# A nanobody against a Crocinitomicaceae single-stranded DNA-binding protein

The starting design is a 124-residue nanobody that lies along a strand of its target, a single-stranded DNA-binding protein from Crocinitomicaceae. The structures and binding outcomes described here are all computed, and none has been tested experimentally.

Target sequence: MNTVHNSVNLIGRTGINPVIRTFTNGVKLAKFSLATNETIFDPNGKTIKTQWHNLVAWGKKAELIEKYVKKGQMIAVEGKLINKVLTDLNGKKSKLTQIQVDEILLINQQLKHA

Starting nanobody: QVKLEESGGGLVQAGGSLRLSCAASERTLSKRAMAWFRQAPGAEREFVAVILSGSGIAYYADSVKGRFTISRDNAKVTVYLQMNNLKREDTAVYFCAVYLDHVVTLNAEDYRYWGQGTQVTVSS

Backbone model:
Amino acid sequence: MNTVHNSVNLIGRTGINPVIRTFTNGVKLAKFSLATNETIFDPNGKTIKTQWHNLVAWGKKAELIEKYVKKGQMIAVEGKLINKVLTDLNGKKSKLTQIQVDEILLINQQLKHA
Amino acid sequence: QVKLEESGGGLVQAGGSLRLSCAASERTLSKRAMAWFRQAPGAEREFVAVILSGSGIAYYADSVKGRFTISRDNAKVTVYLQMNNLKREDTAVYFCAVYLDHVVTLNAEDYRYWGQGTQVTVSS
Repeated sequence: MNTVHNSVNLIGRTGINPVIRTFTNGVKLAKFSLATNETIFDPNGKTIKTQWHNLVAWGKKAELIEKYVKKGQMIAVEGKLINKVLTDLNGKKSKLTQIQVDEILLINQQLKHA
Repeated sequence: QVKLEESGGGLVQAGGSLRLSCAASERTLSKRAMAWFRQAPGAEREFVAVILSGSGIAYYADSVKGRFTISRDNAKVTVYLQMNNLKREDTAVYFCAVYLDHVVTLNAEDYRYWGQGTQVTVSS
């Protein structure tokens, strides 16, 4: 599969500290959210619209996210869209769109003197 | 063993341009974020620019934004820094660095592999 067919790039701020789940085979899953802002101009002025994105990361990436990514952090994310269909106890279906994370840049960390 | 080799530095007049290159010895580094840092005499290393491994998201220090462009050629495992409208305060040794993990920072102490550096000198 060529990654050009499914590629997402976002810059935004995390909404909560990542939530970590560890499965019985030892694999970790990190879940968190990212807010992206868009400025909308119209005849009445400008407004800021916020979109919330569901992010997931697996394995080693989840471990690194647990360690380094905090609530309110400005990050850049490279990943891909994953669409899921969820079925509840009554058989009712709903859709969930997630971004599976491949790489993160932590942006608003202060550069430190060595 | 990972090796990074910078080139393209030199003496240039203010307002001029230079293009730095950094070639990596390991093919697998085409899948890693690559960054430029610089160090002026008597100062600590400071972040200049980083390019992520995927679609090539780039991020710049405020002091170089709009003047510098980072890019990469994954076939050659090489990262570039195009430096335009150079200023005297851009004088420094420029270092290429590679980050091994998928959560990338702007802090020099988090980067494990470094080149030897290439001198950029901007005369007034």

Numbering runs sequentially along each chain and follows no antibody scheme. In the binder's CDR3, His102 and Val104 form backbone hydrogen bonds with the target's Ile104 and Leu106, much as neighbouring strands do in a sheet. CDR2 wraps backbone groups around the target's Glu78, hydrogen-bonds to its Glu103 and covers its Leu105. All substitutions are in the binder, and each mutant is built on and compared with the reference, the best design so far.

## Leucine 52 to lysine, valine 104 to tyrosine, threonine 105 to serine

The binder's Leu52 rests on the target's Glu78, Glu103 and Leu105. Val104 shares the latter two contacts, while Thr105 only grazes the target. After these substitutions, the binder is predicted to hold on far more loosely than the reference does. No reliable pose emerges. Adding charge and bulk over the same target leucine may disrupt the packing.

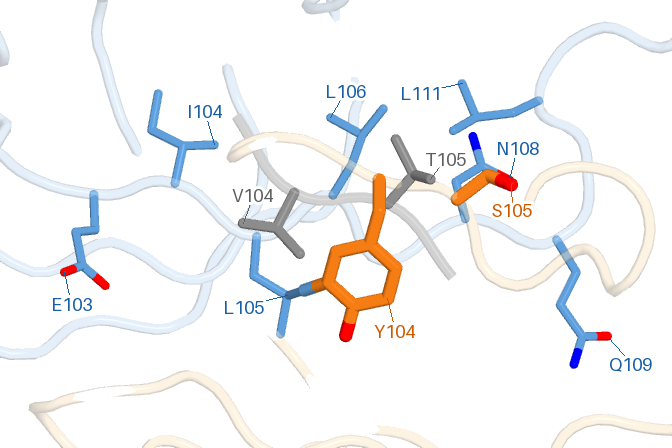
Valine 104 to tyrosine and threonine 105 to serine near the target's Glu103 to Leu106, with old side chains gray, new ones orange and target residues blue. Only one of the repeated predictions is pictured each time, with dashes for its possible hydrogen bonds; the description keeps to bonds found in a majority of the models.

## Serine 53 to aspartate, valine 104 to threonine, glutamate 109 to tryptophan

Ser53 hydrogen-bonds to the target's Glu103, Val104 lies against the target strand, and Glu109 forms a salt bridge with the target's Lys112. Predicted binding is much reduced, and the complex has no dependable arrangement. An aspartate beside the target's glutamate could be repelled, and tryptophan cannot make the salt bridge.

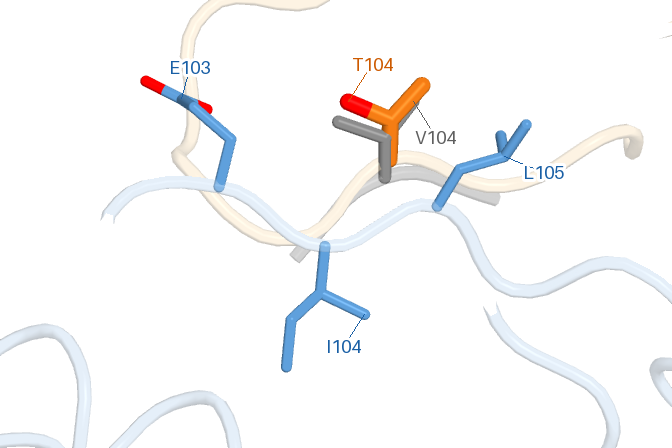
Valine 104 to threonine beside the target's Glu103, Ile104 and Leu105.

## Glycine 54 to phenylalanine, valine 104 to isoleucine, leucine 106 to valine

Gly54 offers its backbone to the target's Glu78, Val104 pairs with the target strand, and Leu106 touches the target's Ile107. The substitutions seem to diminish modelled affinity. Phe54 reaches the target's Met1 and Asn2, and the new isoleucine keeps the strand pairing. However, the shorter Val106 scarcely makes contact and the binder's Gly56 loses its bond to Glu78, losses that may outweigh the added surface.

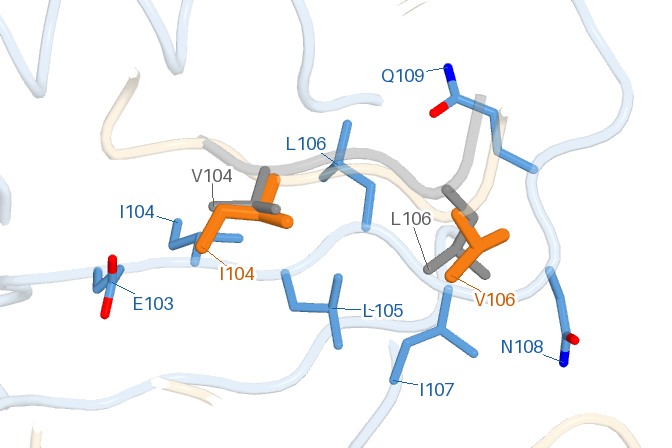
Valine 104 to isoleucine and leucine 106 to valine along the target's Glu103 to Gln109.

## Leucine 52 to methionine, serine 53 to valine, leucine 106 to phenylalanine

Leu52 and Ser53 both meet the target's Glu103, while Leu106 leans on its Ile107. This mutant is expected to grip the target far more weakly than the reference, and it finds no convincing pose. Valine cannot replace the serine's side-chain hydrogen bond, and flexible methionine may fit less well than leucine.

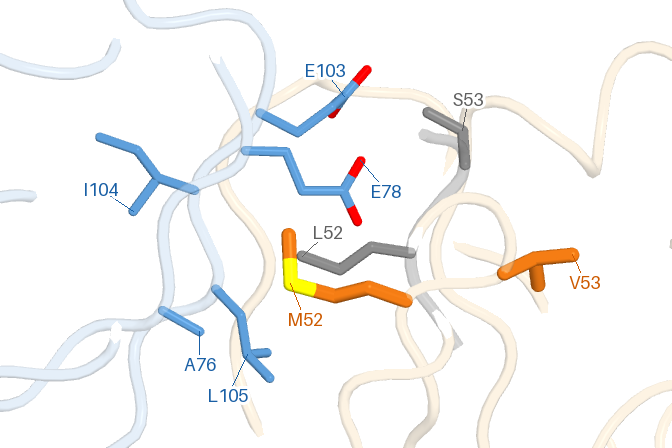
Leucine 52 to methionine and serine 53 to valine near the target's Glu78, Glu103 and Leu105.

## Valine 50 to methionine, serine 53 to asparagine

Val50 sits on the target's Leu105, and Ser53 binds its Glu103 through both backbone and side chain. Computed binding falls sharply, again without a trustworthy pose. Both replacements keep the general chemistry of the originals, so shape may be the difficulty.

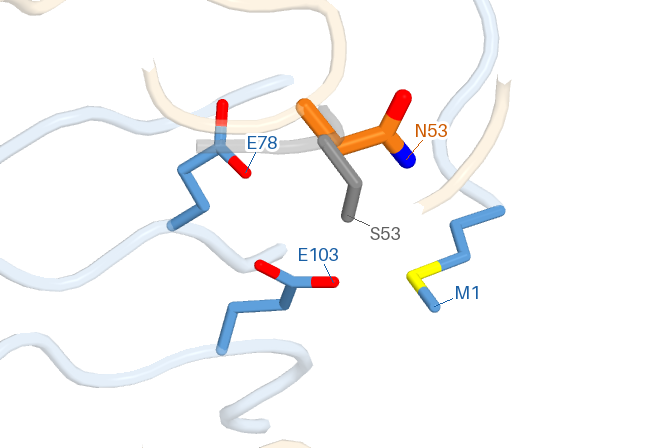
Serine 53 to asparagine near the target's Met1, Glu78 and Glu103.

## Serine 53 to histidine, aspartate 101 to glutamate, valine 104 to alanine

Ser53 bonds to the target's Glu103, Asp101 touches its helical Leu64, and Val104 covers its Glu103 and Leu105. The substitutions appear to enhance predicted affinity, and this mutant becomes the reference.

His53 lays its ring against Glu103, and Glu101 retains the Leu64 contact. Ala104 gives up side-chain packing but keeps the strand pairing, while the binder's Ala33 gains a backbone bond to Glu103. The smaller residue at 104 may let the binder settle closer, although no substitution can be credited individually.

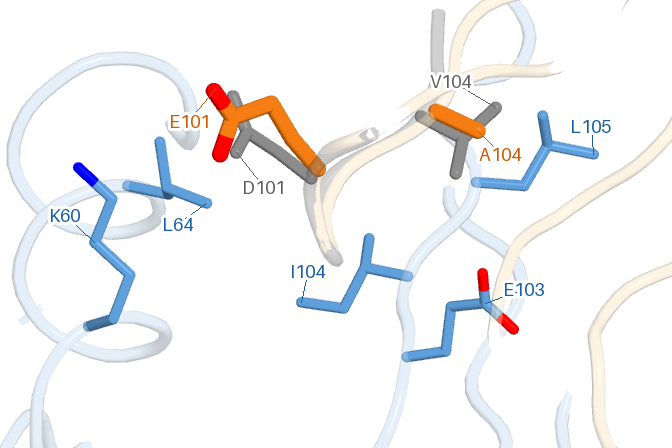
Valine 104 to alanine and aspartate 101 to glutamate, with the target's Lys60, Leu64 and Glu103 to Leu105.

## Arginine 32 to histidine, histidine 102 to serine, asparagine 107 to tyrosine

Arg32, in CDR1, brushes the target's Glu103. His102 touches the target's Lys61 and pairs with its Ile104, while Asn107 meets its Gln110. The mutant is predicted to hold the target much more loosely than the reference does. Yet His32 and Ser102 preserve the old contacts, and Tyr107 packs and hydrogen-bonds with the target's Gln109. The contacts do not explain the drop.

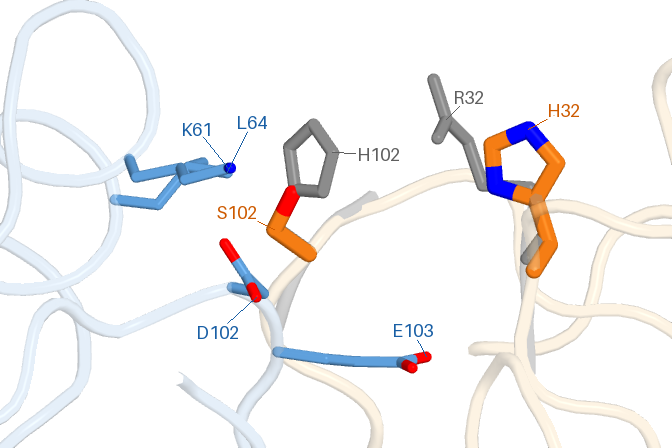
Histidine 102 to serine and arginine 32 to histidine near the target's Lys61, Asp102 and Glu103.

## Leucine 52 to asparagine, histidine 53 to arginine, alanine 104 to tryptophan

Leu52 and His53 flank the target's Glu103, and Ala104 binds the target strand through backbone alone. Expected binding is greatly reduced, with no well-defined pose. Arginine might suit the acidic surface, but asparagine removes hydrophobic cover and tryptophan probably crowds the paired strands.

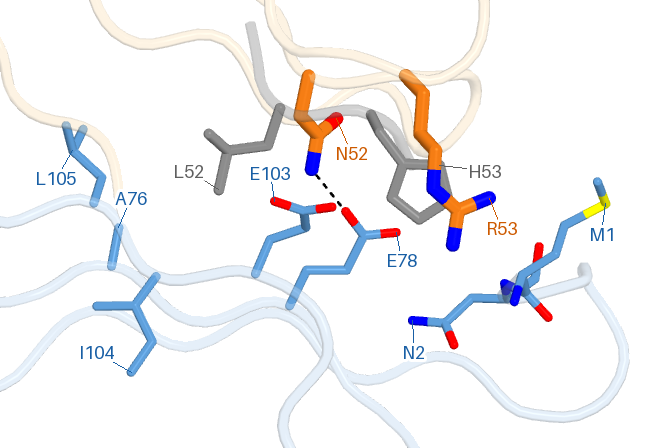
Histidine 53 to arginine and leucine 52 to asparagine near the target's Glu78, Glu103 and Leu105.

## Leucine 52 to arginine, glycine 56 to proline, valine 103 to isoleucine

Leu52 spans the target's Glu78, Glu103 and Leu105, and Gly56 bonds to that same Glu78. Val103 lies against the target's Leu64 and Leu106. These changes seem to cut modelled affinity severely, leaving the pose uncertain. Proline has no amide hydrogen to give a carboxylate, and arginine may be a poor neighbour for Leu105.

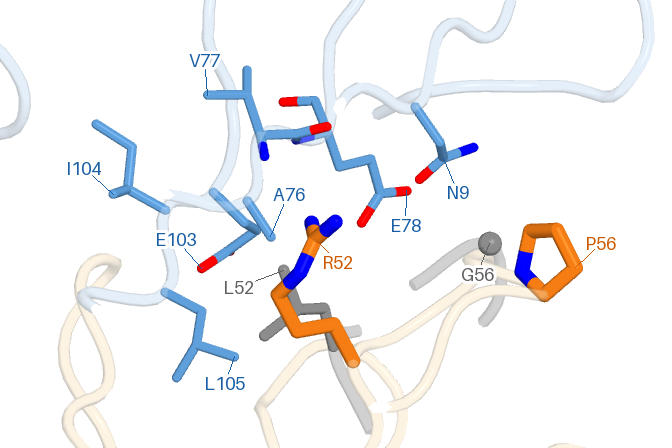
Leucine 52 to arginine and glycine 56 to proline near the target's Asn9, Glu78 and Leu105.

## Glutamate 101 to aspartate, alanine 104 to valine, aspartate 110 to asparagine

Two of these restore starting residues. Glu101 touches the target's Leu64, Ala104 pairs with its strand, and Asp110 contacts its Leu111. The binder's predicted hold is looser than the reference's.

Asp101 gains a salt bridge to the target's Lys60 and Val104 recovers its packing, but Asn110 makes no lasting contact and the binder's Ala33 loses its bond to Glu103. That bond comes and goes with Ala104 here, consistent with a closer fit around the smaller residue.

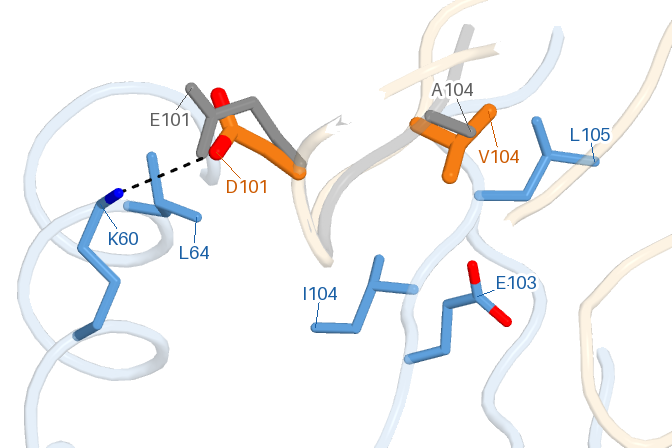
Alanine 104 to valine and glutamate 101 to aspartate, with the target's Lys60, Leu64 and Glu103 to Leu105.

## Histidine 102 to serine, asparagine 107 to tyrosine

His102 meets the target's Lys61 and Ile104, and Asn107 its Gln110. This time Arg32 stays in place. Computed binding is reduced, though less than when His32 accompanies the pair. Ser102 keeps both contacts and Tyr107 touches the target's Gln109 and Gln110, so the interface offers no obvious cause.

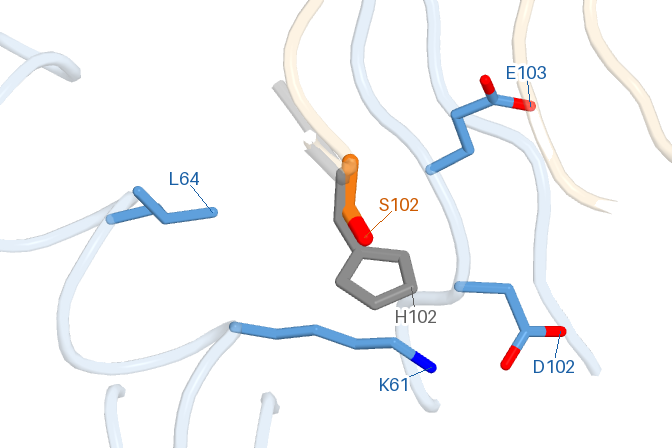
Histidine 102 to serine near the target's Lys61, Leu64, Asp102 and Glu103.

## Leucine 52 to alanine, glycine 56 to methionine, aspartate 110 to alanine

Leu52 and Gly56 both engage the target's Glu78, while Asp110 rests against its Leu111. Predicted affinity appears greatly diminished, and no pose is credible. The alanines remove contact surface, and methionine may distort the glycine turn.

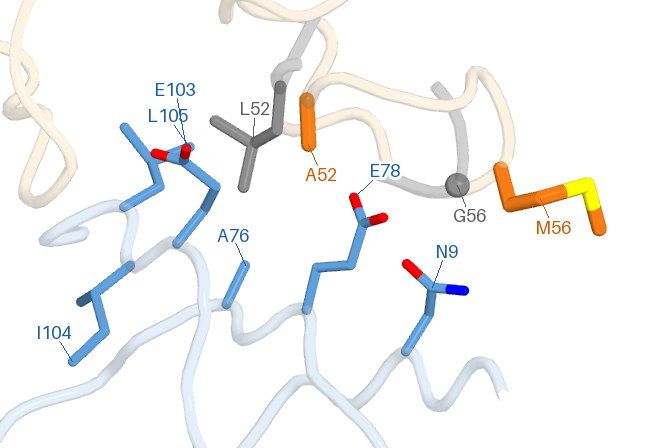
Leucine 52 to alanine and glycine 56 to methionine near the target's Asn9, Glu78 and Leu105.

## Leucine 52 to phenylalanine, tyrosine 99 to arginine, alanine 104 to phenylalanine

Leu52 covers the target's Glu78, Glu103 and Leu105, Tyr99 touches its Leu111, and Ala104 pairs with its strand. The mutant is modelled as binding far more loosely than the reference.

Both phenylalanines make extra contacts, Phe52 reaching the target's Ala76 and Val77, whereas Arg99 nearly lets go of Leu111. The binder's Gly56 and Ile57 lose their backbone bonds to Glu78, although Ser55 gains side-chain bonds. The added bulk plausibly pushes the turn out of position.

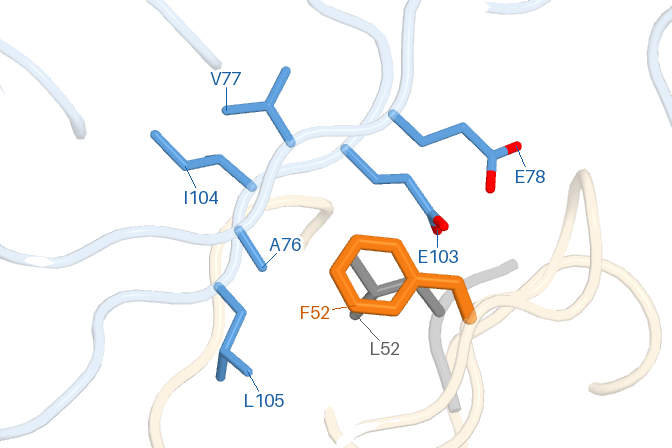
Leucine 52 to phenylalanine among the target's Ala76, Val77, Glu78, Glu103 and Leu105.

## Arginine 32 to histidine, serine 55 to glycine, histidine 102 to serine

Arg32 skims the target's Glu103, Ser55 gives a backbone bond to its Glu78, and His102 contacts its Lys61 and Ile104. Predicted binding improves, and all three substitutions pass into the reference.

Each new residue keeps its predecessor's contacts, and the binder's His53 adds a hydrogen bond to Glu78. Three consecutive glycines may let the turn close more comfortably around that carboxylate. Since His32 and Ser102 also occur in a much poorer mutant, Gly55 is a plausible contributor, but it is never tested alone.

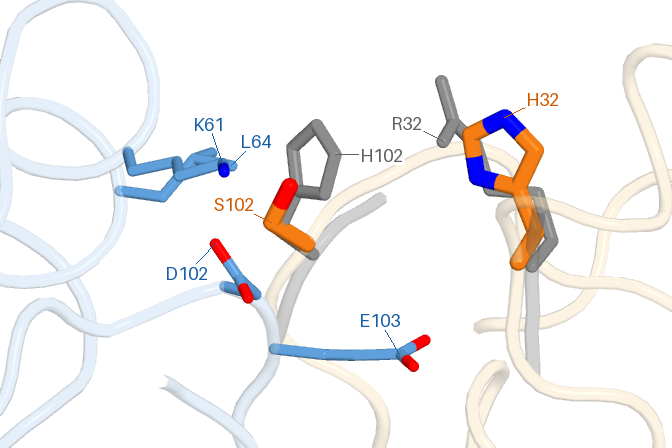
Histidine 102 to serine and arginine 32 to histidine beside the target's Lys61, Leu64, Asp102 and Glu103.

## Valine 50 to isoleucine, glycine 56 to alanine, leucine 106 to phenylalanine

Val50 touches the target's Leu105, Gly56 bonds to its Glu78, and Leu106 lies over its Leu105 and Ile107. The substitutions seem to lower computed affinity. Ile50 and Phe106 keep their partners, but Ala56 now touches the target's Asn9, and the binder's residues 55 and 56 both lose their bonds to Glu78. Even a methyl group may be too much for this turn.

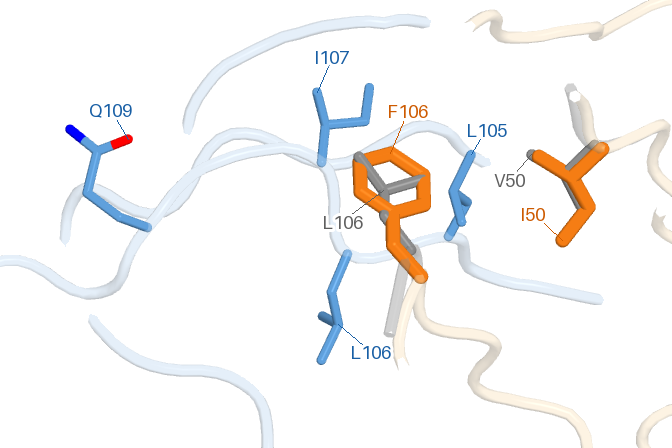
Leucine 106 to phenylalanine and valine 50 to isoleucine near the target's Leu105, Leu106 and Ile107.

## Leucine 52 to tyrosine, tyrosine 59 to phenylalanine, serine 102 to tyrosine

Leu52 and Tyr59 share the target's Leu105, with Tyr59 also reaching its Ile107. Ser102 sits by the target's Lys61. The binder is expected to hold on much more loosely than the reference does, and its placement becomes unreliable. A ring at 52 may again crowd the site, though the other two changes could contribute.

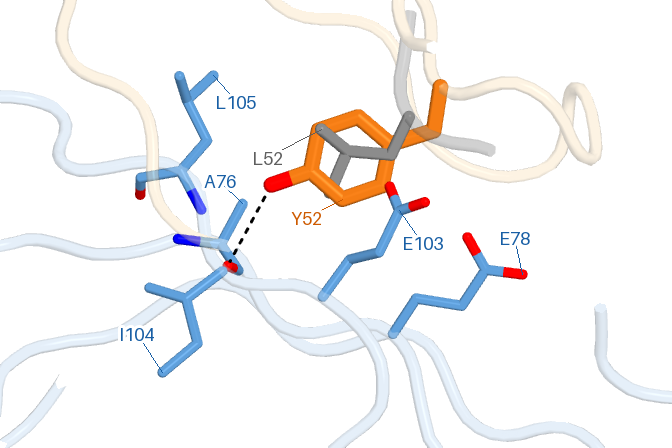
Leucine 52 to tyrosine near the target's Ala76, Glu78, Glu103 and Leu105.

## Glycine 56 to isoleucine, isoleucine 57 to valine, leucine 106 to phenylalanine

Gly56 and Ile57 both bond to the target's Glu78, and Ile57 also packs against its Asn9 and Ala76. Leu106 covers the target's Leu105 and Ile107. Modelled binding is strongly reduced. Phe106 keeps its contacts, but the shorter Val57 misses Ala76. Ile56 meets Asn9, and the same two backbone bonds disappear as with Ala56, again suggesting that the turn needs glycine.

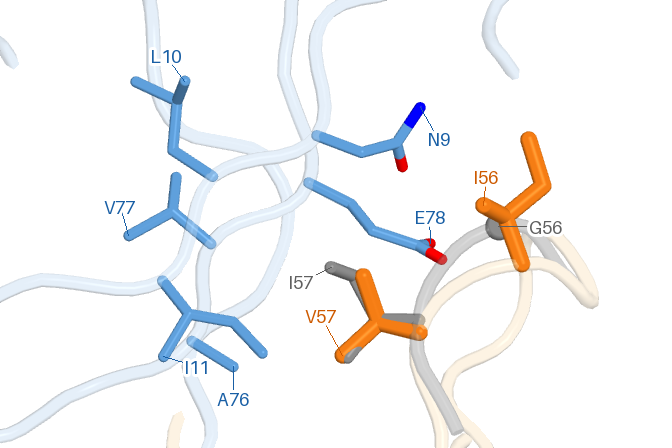
Isoleucine 57 to valine and glycine 56 to isoleucine near the target's Asn9, Ala76 and Glu78.

## Leucine 29 to alanine, asparagine 107 to tyrosine

Leu29, in CDR1, has no persistent target contact, and Asn107 now only brushes the target's Gln109. The pair seems to enhance predicted affinity, and the mutant becomes the reference.

Tyr107 lies against the target's Gln109 and Gln110. The binder's Tyr99 and Thr105 pick up packing with the target's Leu111, and Asp110 bonds to that residue's backbone. The ring may help seat the target's tail, although Ala29 could act indirectly. Tyr107 also appears in two weaker mutants, so any benefit probably depends on context.

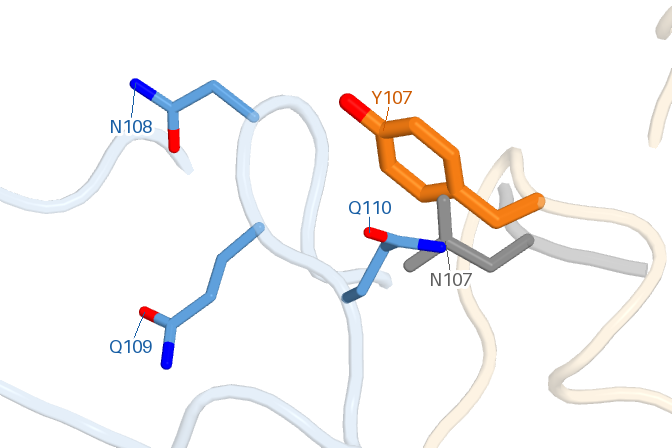
Asparagine 107 to tyrosine beside the target's Asn108, Gln109 and Gln110.

## Glycine 56 to serine, alanine 104 to histidine, tyrosine 107 to isoleucine

Gly56 bonds to the target's Glu78, Ala104 pairs with its strand, and Tyr107 covers its Gln109 and Gln110. The predicted hold is far looser than the reference's. His104 gains a hydrogen bond to the target's Glu103, but Ile107 retains only Gln110 and the binder's Leu52 slips off the target's Leu105. Residues 55 and 56 again lose their bonds to Glu78, which one new bond probably cannot offset.

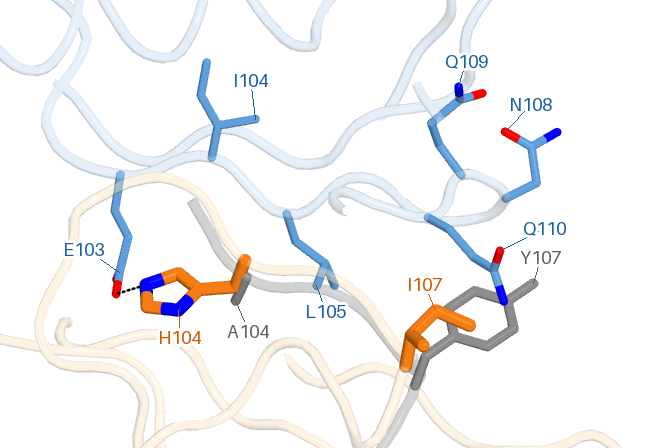
Alanine 104 to histidine and tyrosine 107 to isoleucine, with the target's Glu103 to Leu105 and Asn108 to Gln110.

## The resulting design

The best design is the mutant that adds Ala29 and Tyr107 to the previously retained His32, His53, Gly55, Glu101, Ser102 and Ala104. It is predicted to bind far better than the starting nanobody, with a confidently modelled interface.

Final nanobody: QVKLEESGGGLVQAGGSLRLSCAASERTASKHAMAWFRQAPGAEREFVAVILHGGGIAYYADSVKGRFTISRDNAKVTVYLQMNNLKREDTAVYFCAVYLESVATLYAEDYRYWGQGTQVTVSS

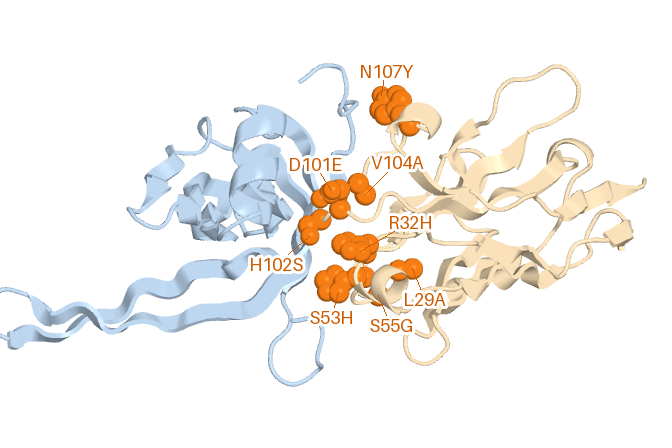
The whole final complex, with the target pale blue, the binder pale orange and side chains that differ from the start as orange spheres.

## What this target wants from a binder

The predictions favor a binder that meets the target's Glu78 with backbone, through glycines at 54 to 56 followed by Ile57. Histidine at 53 suits the site by bonding to both Glu78 and Glu103. Leu52, Val50, Tyr59 and the binder's Leu106 provide hydrophobic cover for the target's Leu105.

In CDR3, the favored arrangement has small residues at 102 and 104 pairing with the target's Ile104 and Leu106, with Val103 against its Leu64. Tyrosines at 99 and 107, together with Thr105 and Asp110, hold the target's tail from Gln109 to Leu111.

The models argue against replacing Leu52, adding any side chain at 56 or putting bulk at 104, since every mutant that does so fares worse. Those mutants all carry other substitutions, so the individual preferences remain inferences. Across them, extra side-chain contact is not predicted to make up for lost backbone bonds to the target's Glu78.